Fitting a nanobody to a bacterial glutaredoxin

The site on this glutaredoxin, a small redox protein, mixes oily side chains with exposed acids and bases. A binder has to cover the former without stripping water from charges it cannot pair.

Target sequence: MKDNDIISKIQHEIKSNDIVLYMKGTSDVPQCGFSGLVVNILQKMNLAFKSINVLEDPELRTAIKQFTNWPTIPQLYIKGEFIGGCDIVREMYQSGELHELIKSKGIALT

Starting nanobody: EVQLVESGGGLVQTGGSLRLSCTASGSISNFFFMGWYRQVPGTQYELVAGIFSDGITNYEDSVKGRFTISRDNAKNTLYLQMNSLKPEDTGMYYCAGRLPSEVKFSWGQGTQVTVSS

In silico complex, binder last:
């Protein structure tokens, strides 16, 4: 897949889904503690999300870090906006800011 | 502004151990999250181990069971105990931390770890 195709795919995914998580492993079987942490938070908040396993696509794994200029996985997107990795997401969850963001974006709970 | 300085890197054979230290000029207890990152030149950073202010730790799967992150708030020092080292663990290791409600990380200068086969 060429670089333009990868960037277009990322842009399509994050615009087409309310919540997208680029992660290592799947939501059922996370393959990294940092990824598992974010999955647990989203599940505790009863949020539907699309998970994308970057371990199956090395070109995507490289491209997503360049796309956000964020050096690590996982990466959480809400309504097309990059929110952060595991540390930022956990902080926002603990402070209630993540809940307020979800509410302000009109995203339904499951 | 808190400065971070890594030490403890070096050359070690496969199966060996190293302990990395990261000493802060200020209190490390102020960081919400601290981590050890590694990079092989020409590649992207990888987060290998992290610790939150409440003591919760997380690891990259490739180092889990072999590496242990810890900190000593009294000494303002973050540690990475690296056991059963493999050639793929070779890289420049950076200590980094993020204060609450900030996006920007404070980064150290890095310490080289080289694992020979």
């Amino acid at each position: 897949m060429k670089d333009n195709d990868i960037i277009s795919k990322i842009q399509h995914e994050i615009k087409s889904n309310d919540i997208v998580l680029y992660m290592k492993g799947t939501s059922d079987v996370p393959q990294c503690g940092f990824s598992g942490l974010v999955v647990n938070i989203l599940q505790k908040m009863n949020l539907a999300f699309k998970s994308i396993n970057v371990l199956e696509d090395p070109e995507l794994r490289t491209a997503i870090k360049q796309f956000t200029n964020w050096p690590t996985i996982p990466q959480l997107y809400i309504k097309g906006e990059f929110i952060g990795g595991c540390d930022i997401v956990r902080e926002m969850y603990q402070s209630g800011e993540l809940h307020e963001l979800i509410k302000s974006k009109g995203i339904a709970l499951t | 502004e808190v400065q971070l300085v890594e030490s403890g890197g070096g050359l070690v054979q496969t199966g060996g151990s190293l302990r990395l230290s990261c000493t802060a000029s200020g209190s490390i207890s102020n960081f919400f999250f601290m981590g050890w990152y590694r990079q092989v030149p020409g590649t992207q950073y990888e987060l290998v181990a992290g610790i939150f202010s409440d003591g919760i730790t997380n690891y990259e799967d490739s180092v889990k069971g072999r590496f242990t992150i810890s900190r000593d708030n009294a000494k303002n020092t973050l540690y990475l105990q690296m056991n059963s080292l493999k050639p793929e663990d070779t890289g420049m290791y950076y200590c980094a931390g993020r204060l609450p409600s900030e996006v920007k990380f404070s980064w150290g200068q890095g310490t080289q770890v080289t694992v020979s086969s």

Every structure and every effect on binding here is computed, not measured. Residues are numbered sequentially along each chain, not by an antibody scheme. Each candidate carries mutations in the nanobody and is compared with the template, the best design so far.

1. Problem: Is predicted binding worse or better with Gly50Asp/Arg98Lys/Ser101Gly? Solution: Much worse. No reliable complex emerges. In the template, Arg98 of CDR3 forms salt bridges with target Asp87 and Glu91, which the shorter lysine may struggle to span. Asp50 in CDR2 could also put a charge beside the target's oily Phe34.

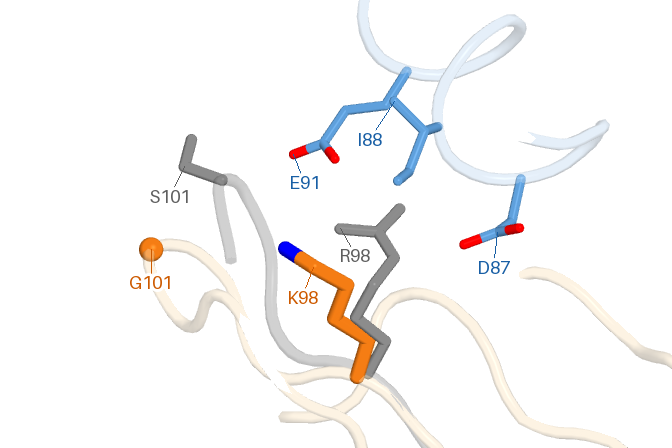
Arg98Lys/Ser101Gly laid onto the template's pose near Asp87, Ile88 and Glu91, with old side chains gray, new ones orange and target residues blue. Throughout, dashed lines are the polar contacts of just the one model drawn; the text follows the consensus of the predictions, so the two can differ.

2. Problem: Is Phe32Ile/Phe33Ile/Pro100Asn likely to strengthen binding? Solution: No, it probably weakens it greatly. The binder cannot be placed with confidence. Its CDR1 rings, Phe32 and Phe33, originally rest against target Glu91 and Asp87 respectively, and branched isoleucines may cover that surface poorly. Losing Pro100 could also loosen CDR3.

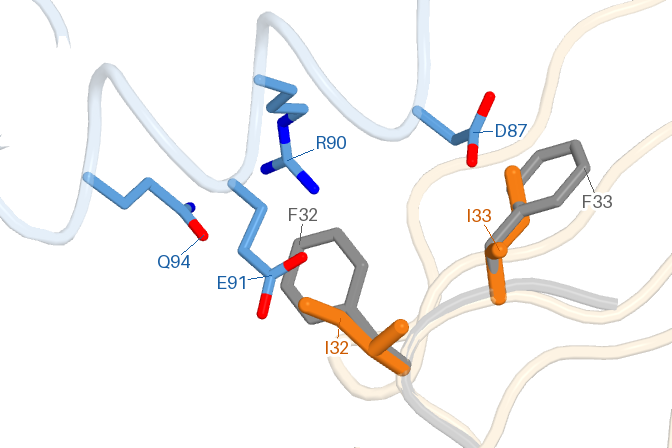
Phe32Ile/Phe33Ile on the template's pose, near target Asp87 and Glu91.

3. Problem: What does Phe52Leu/Ile56Glu/Arg98Met do to the predicted interaction? Solution: It loosens it sharply. The binding geometry becomes uncertain. Neutral methionine cannot replace the salt bridges of Arg98, and leucine offers less surface than the CDR2 ring of Phe52, which lies against target Leu37, Asp87 and Arg90.

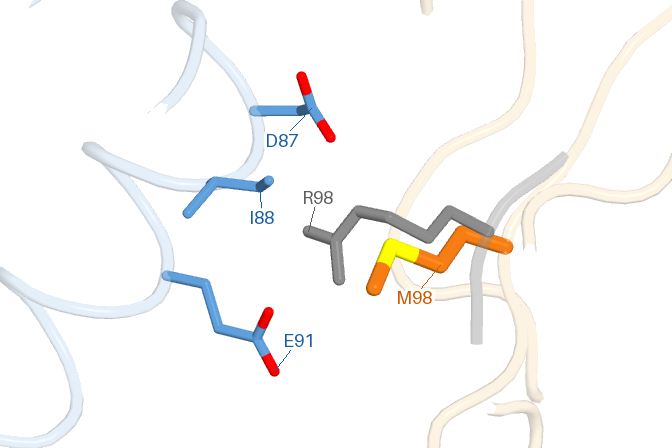
Arg98Met on the template's pose, near target Asp87, Ile88 and Glu91.

4. Problem: Could Phe52Val/Pro100Tyr boost affinity for the target? Solution: No, it likely reduces it greatly. No dependable pose appears. Valine may leave a gap beside target Leu37, while bulky tyrosine replaces a proline that only grazes target Glu91. Either could be responsible.

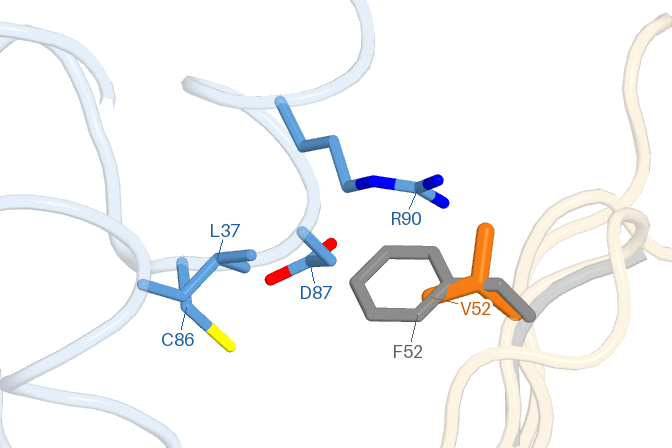
Phe52Val on the template's pose, near target Leu37, Asp87 and Arg90.

5. Problem: Is modelled binding worse or better with Phe32Tyr/Tyr59Phe? Solution: Better. Tyr32 keeps the ring's contact with target Glu91 and adds hydrogen bonds to that residue's backbone and to target Gln94. Position 59 in CDR2 bonds to target Gly33 backbone to backbone, as before. The new hydroxyl is the likelier cause, and this candidate becomes the template.

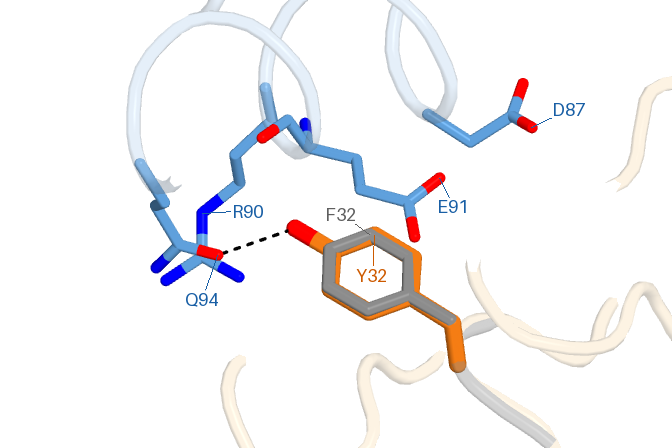
Phe32Tyr beside target Glu91 and Gln94.

6. Problem: Is Tyr32Phe/Asp54Glu likely to strengthen binding? Solution: No, it probably weakens it severely. The complex is too uncertain to interpret. Phe32 lacks the hydroxyl just gained, and although Glu54 in CDR2 keeps its charge, the extra length may disturb the salt bridge Asp54 makes with target Arg90.

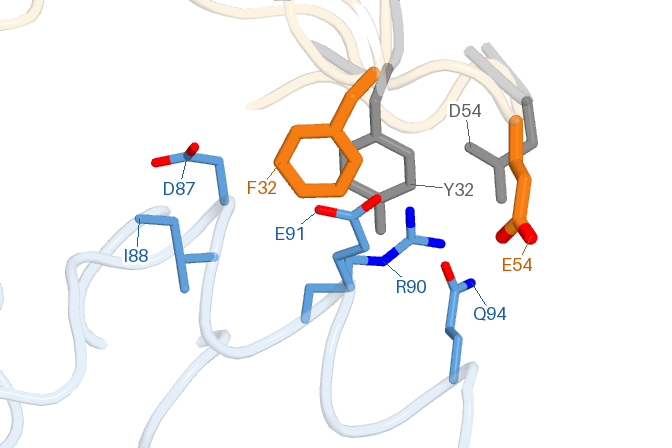
Tyr32Phe/Asp54Glu on the template's pose, near target Arg90, Glu91 and Gln94.

7. Problem: What does Phe59Gln/Arg98Ala do to the modelled interaction? Solution: It loosens it drastically. No trustworthy arrangement is found. Alanine cannot pair with target Asp87 and Glu91 as Arg98 does, a plausible cause. Glutamine could in principle keep the backbone bond at 59, though the lost ring may matter too.

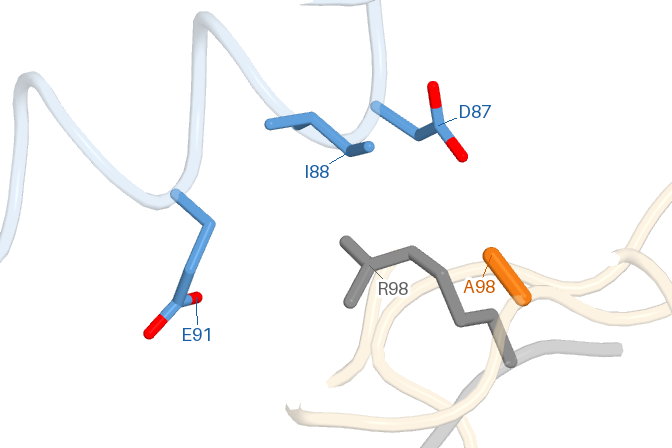
Arg98Ala beside target Asp87, Ile88 and Glu91.

8. Problem: Could Ile56Thr/Pro100Lys boost affinity? Solution: No, it likely reduces it. Thr56 in CDR2 trades nonpolar contact with target Arg90 for a hydrogen bond, and Lys100, like proline, merely brushes target Glu91. Binder Tyr32 also gains a bond to Arg90, while binder Glu60 loses packing against target Lys24. The new bonds apparently fail to repay what is lost.

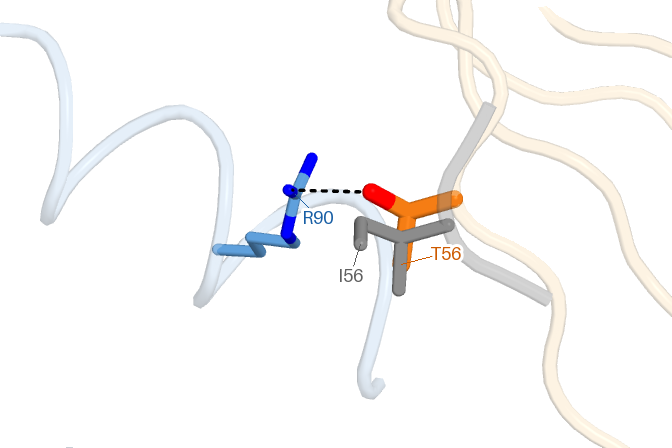
Ile56Thr beside target Arg90.

9. Problem: Is predicted binding worse or better with Arg98Lys/Ser101Gly/Phe105Leu? Solution: Worse. Lys98 keeps the salt bridge to target Glu91 but loses the one to Asp87. In CDR3, Leu105 gives up the ring's contact with target Trp70 and hardly reaches Asp87. Gly101 preserves the backbone bond to Glu91, so the other mutations are likelier causes.

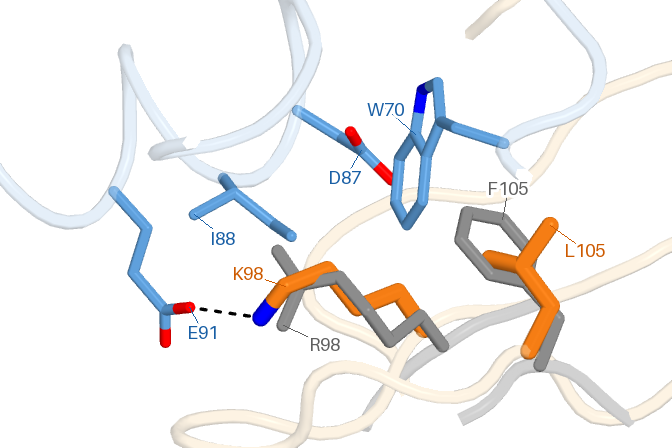
Arg98Lys/Phe105Leu beside target Trp70, Asp87 and Glu91.

10. Problem: Is Phe59Tyr/Phe105Tyr likely to strengthen binding? Solution: Yes, likely. Tyr105 still lies against target Trp70 and now hydrogen-bonds to Asp87, a natural partner for a hydroxyl. Binder Arg98 gains contact with target Ile88, and the restored Tyr59 keeps its backbone bond. The contacts point to Tyr105, though both mutations enter the new template.

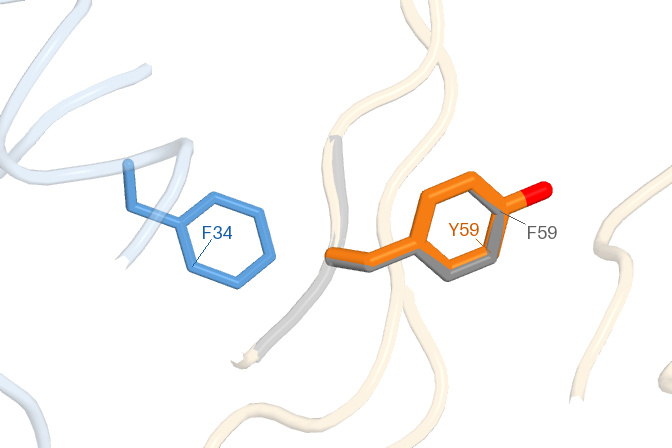
Phe59Tyr beside target Phe34.

11. Problem: What does Tyr32Ile/Phe33Gln/Tyr105Phe do to the predicted interaction? Solution: It loosens it greatly. The binder finds no convincing position. The candidate removes the CDR1 rings that meet target Asp87 and Glu91, along with the hydroxyl at 105, and their separate costs cannot be told apart.

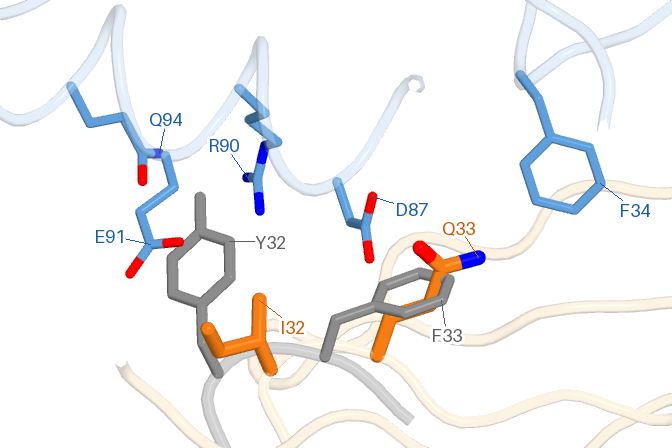
Tyr32Ile/Phe33Gln beside target Asp87, Glu91 and Gln94.

12. Problem: Could Gly50Ile/Tyr59Leu/Tyr105Thr boost affinity? Solution: No, it likely reduces it sharply. The pose is unreliable. Threonine has a hydroxyl but is probably too short to span target Trp70 and Asp87 as Tyr105 does. Ile50 may also crowd target Phe34, which glycine only skims.

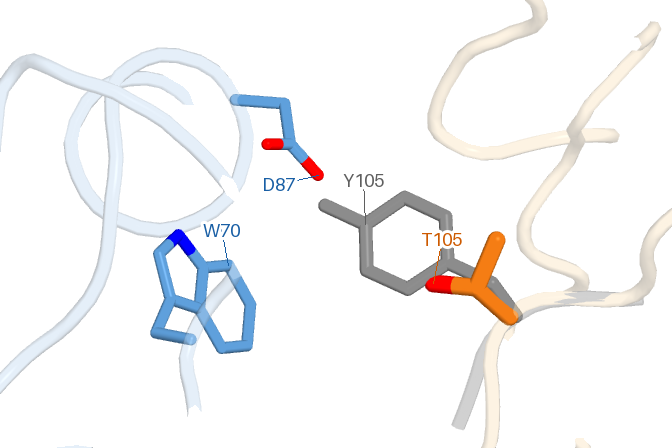
Tyr105Thr on the template's pose, near target Trp70 and Asp87.

13. Problem: Is modelled binding worse or better with Phe52Leu/Tyr59His? Solution: Far worse. No credible complex forms. Position 59 binds the target through its backbone, so suspicion falls on the lost Phe52 ring over target Leu37, Asp87 and Arg90. Histidine's share remains unknown.

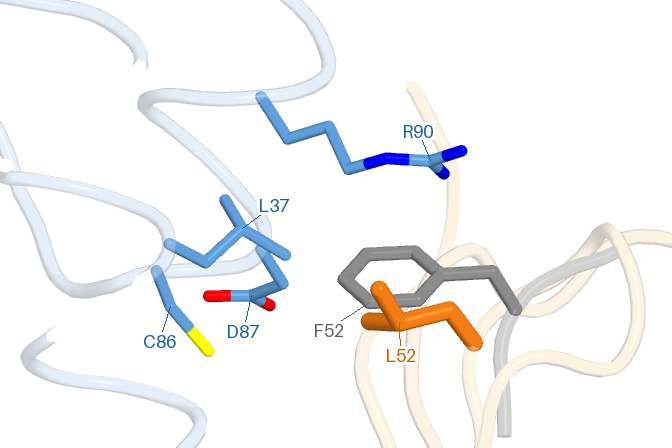
Phe52Leu beside target Leu37, Asp87 and Arg90.

14. Problem: Is Tyr32Phe/Ile56Glu/Tyr105Phe likely to strengthen binding? Solution: No, it probably weakens it greatly. Phe32 still touches target Glu91 but loses its hydrogen bonds, and Phe105 retains only faint contact with target Trp70 and Asp87. Glu56 gains a salt bridge to target Arg90, which apparently cannot compensate, perhaps because binder Asp54 already pairs with that charge in the template.

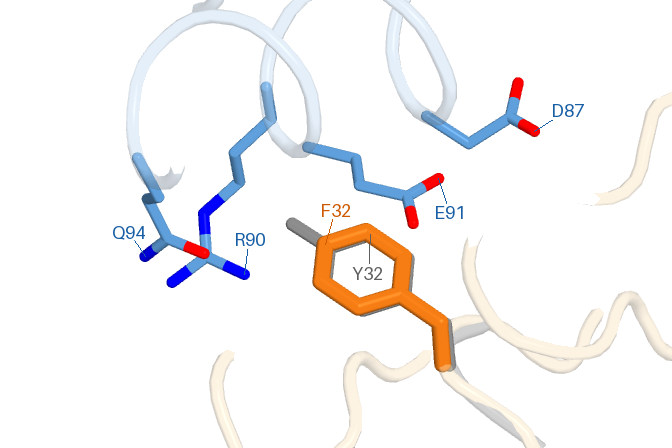
Tyr32Phe beside target Glu91 and Gln94.

15. Problem: What does Arg98His/Tyr105Ala do to the computed interaction? Solution: It loosens it severely. The binder's placement is left in doubt. Histidine is shorter than arginine and mostly neutral, and alanine has neither ring nor hydroxyl, so target Asp87 probably loses both of these partners.

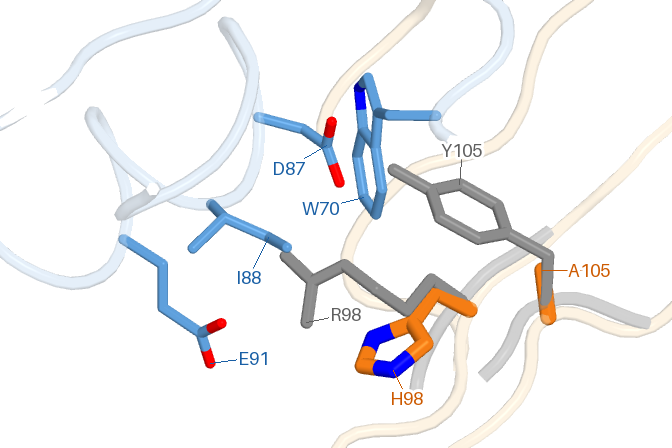
Arg98His/Tyr105Ala on the template's pose, near target Trp70, Asp87 and Glu91.

16. Problem: Could Asn58Ala/Val103Thr/Lys104Arg boost affinity? Solution: Yes, it likely does. Ala58 in CDR2 stays against target Gly33 and Phe34 but loses asparagine's hydrogen bond to the Gly33 backbone. In CDR3, Thr103 gives up a faint touch on target Trp70, and position 104 has no lasting contact before or after. The contacts do not explain the gain, but all three mutations pass into the template.

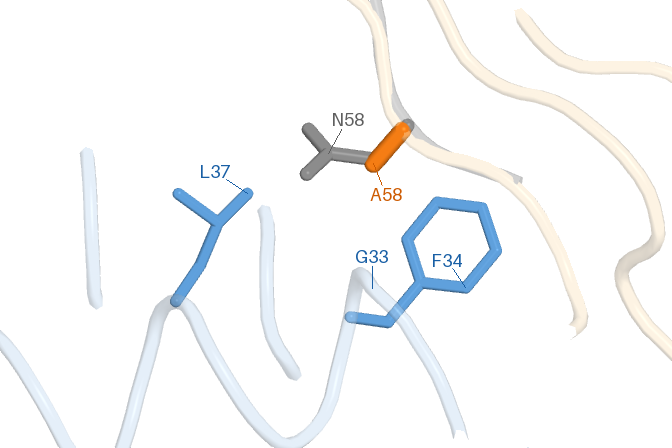
Asn58Ala beside target Gly33 and Phe34.

17. Problem: Is predicted binding worse or better with Pro100Ala/Tyr105Trp? Solution: Worse. Trp105 still touches target Asp87 but loses both the hydrogen bond to it and the contact with target Trp70, suggesting that a larger ring fits less well. Ala100 grazes target Glu91 as proline does, though it may leave the loop more flexible.

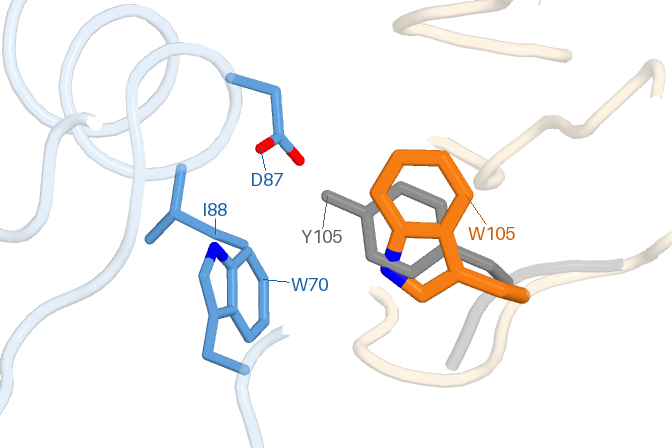
Tyr105Trp beside target Trp70 and Asp87.

18. Problem: Is Arg98Ala/Tyr105Phe likely to strengthen binding? Solution: No, it probably weakens it greatly. Ala98 loses the salt bridges to target Asp87 and Glu91, and Phe105 loses the Asp87 hydrogen bond and the contact with target Trp70. The damage appears to spread: binder Tyr32 now touches Asp87 and drops its hydrogen bonds, while framework Gln44 loses its bond to the backbone of target Thr62.

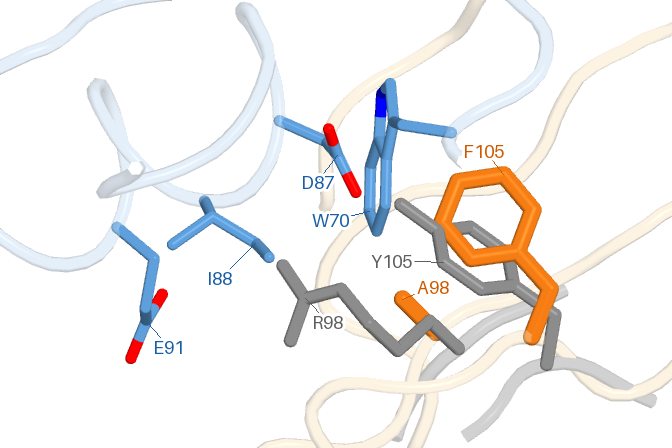
Arg98Ala/Tyr105Phe beside target Trp70, Asp87 and Glu91.

19. Problem: What does Tyr32Phe/Ala58Asn do to the predicted interaction? Solution: It loosens it. Asn58 regains its bond to the backbone of target Gly33, while Phe32 forfeits those to target Glu91 and Gln94. This fits a useful hydroxyl at 32, although asparagine may carry its own cost beside the target's oily Phe34.

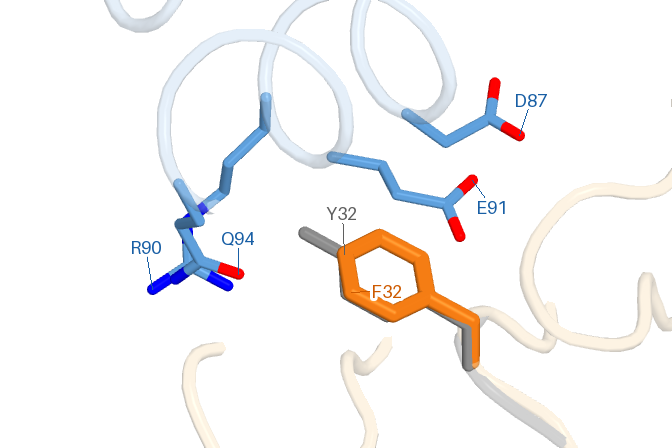
Tyr32Phe beside target Glu91 and Gln94.

The best design is candidate 16, which carries Phe32Tyr/Asn58Ala/Val103Thr/Lys104Arg/Phe105Tyr relative to the start. It is predicted to bind far better than the starting nanobody, with a confidently modelled interface.

Final sequence: EVQLVESGGGLVQTGGSLRLSCTASGSISNFYFMGWYRQVPGTQYELVAGIFSDGITAYEDSVKGRFTISRDNAKNTLYLQMNSLKPEDTGMYYCAGRLPSETRYSWGQGTQVTVSS

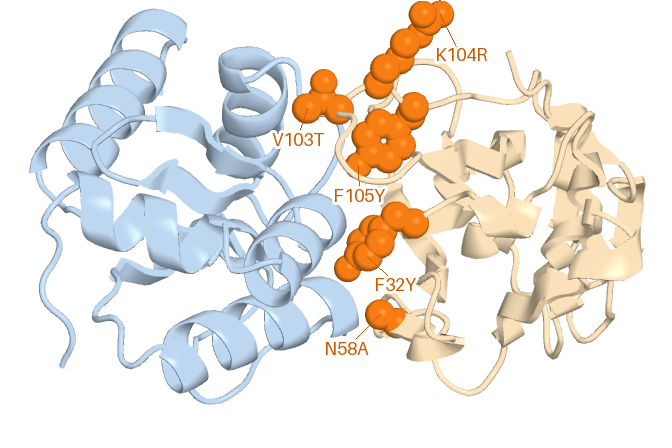
The whole final complex, with the target pale blue, the binder pale orange and side chains that differ from the start as orange spheres.

What does this target want? Mutations were always tested in groups, so preferences at single positions are inferences. Around target Asp87 and Glu91, the predictions favor arginine at binder position 98 to span the acids, and tyrosines at 32 and 105, whose rings make contact while their hydroxyls bond to polar groups. They also favor keeping Phe33 against target Asp87, Phe52 over target Leu37, and Asp54 and Ile56 beside target Arg90. Near target Gly33 and Phe34, alanine suffices at binder position 58, with tyrosine or phenylalanine at 59 supplying a backbone bond.

The nanobody's framework, never mutated, carries the rest of the modelled interface. Its Glu46 pairs with target Lys24, Arg61 and Lys65, its Leu47 covers target Phe34 and Thr72, and its Gln44 and Tyr45 hold the region around target Thr62 and Lys65.

The predictions argue against replacing Arg98, shrinking the rings at 32, 33, 52 or 105, or putting tryptophan at 105. Candidates that replace Gly50 or Pro100 also fare worse, and an extra polar bond to target Arg90 is no guarantee of tighter predicted binding.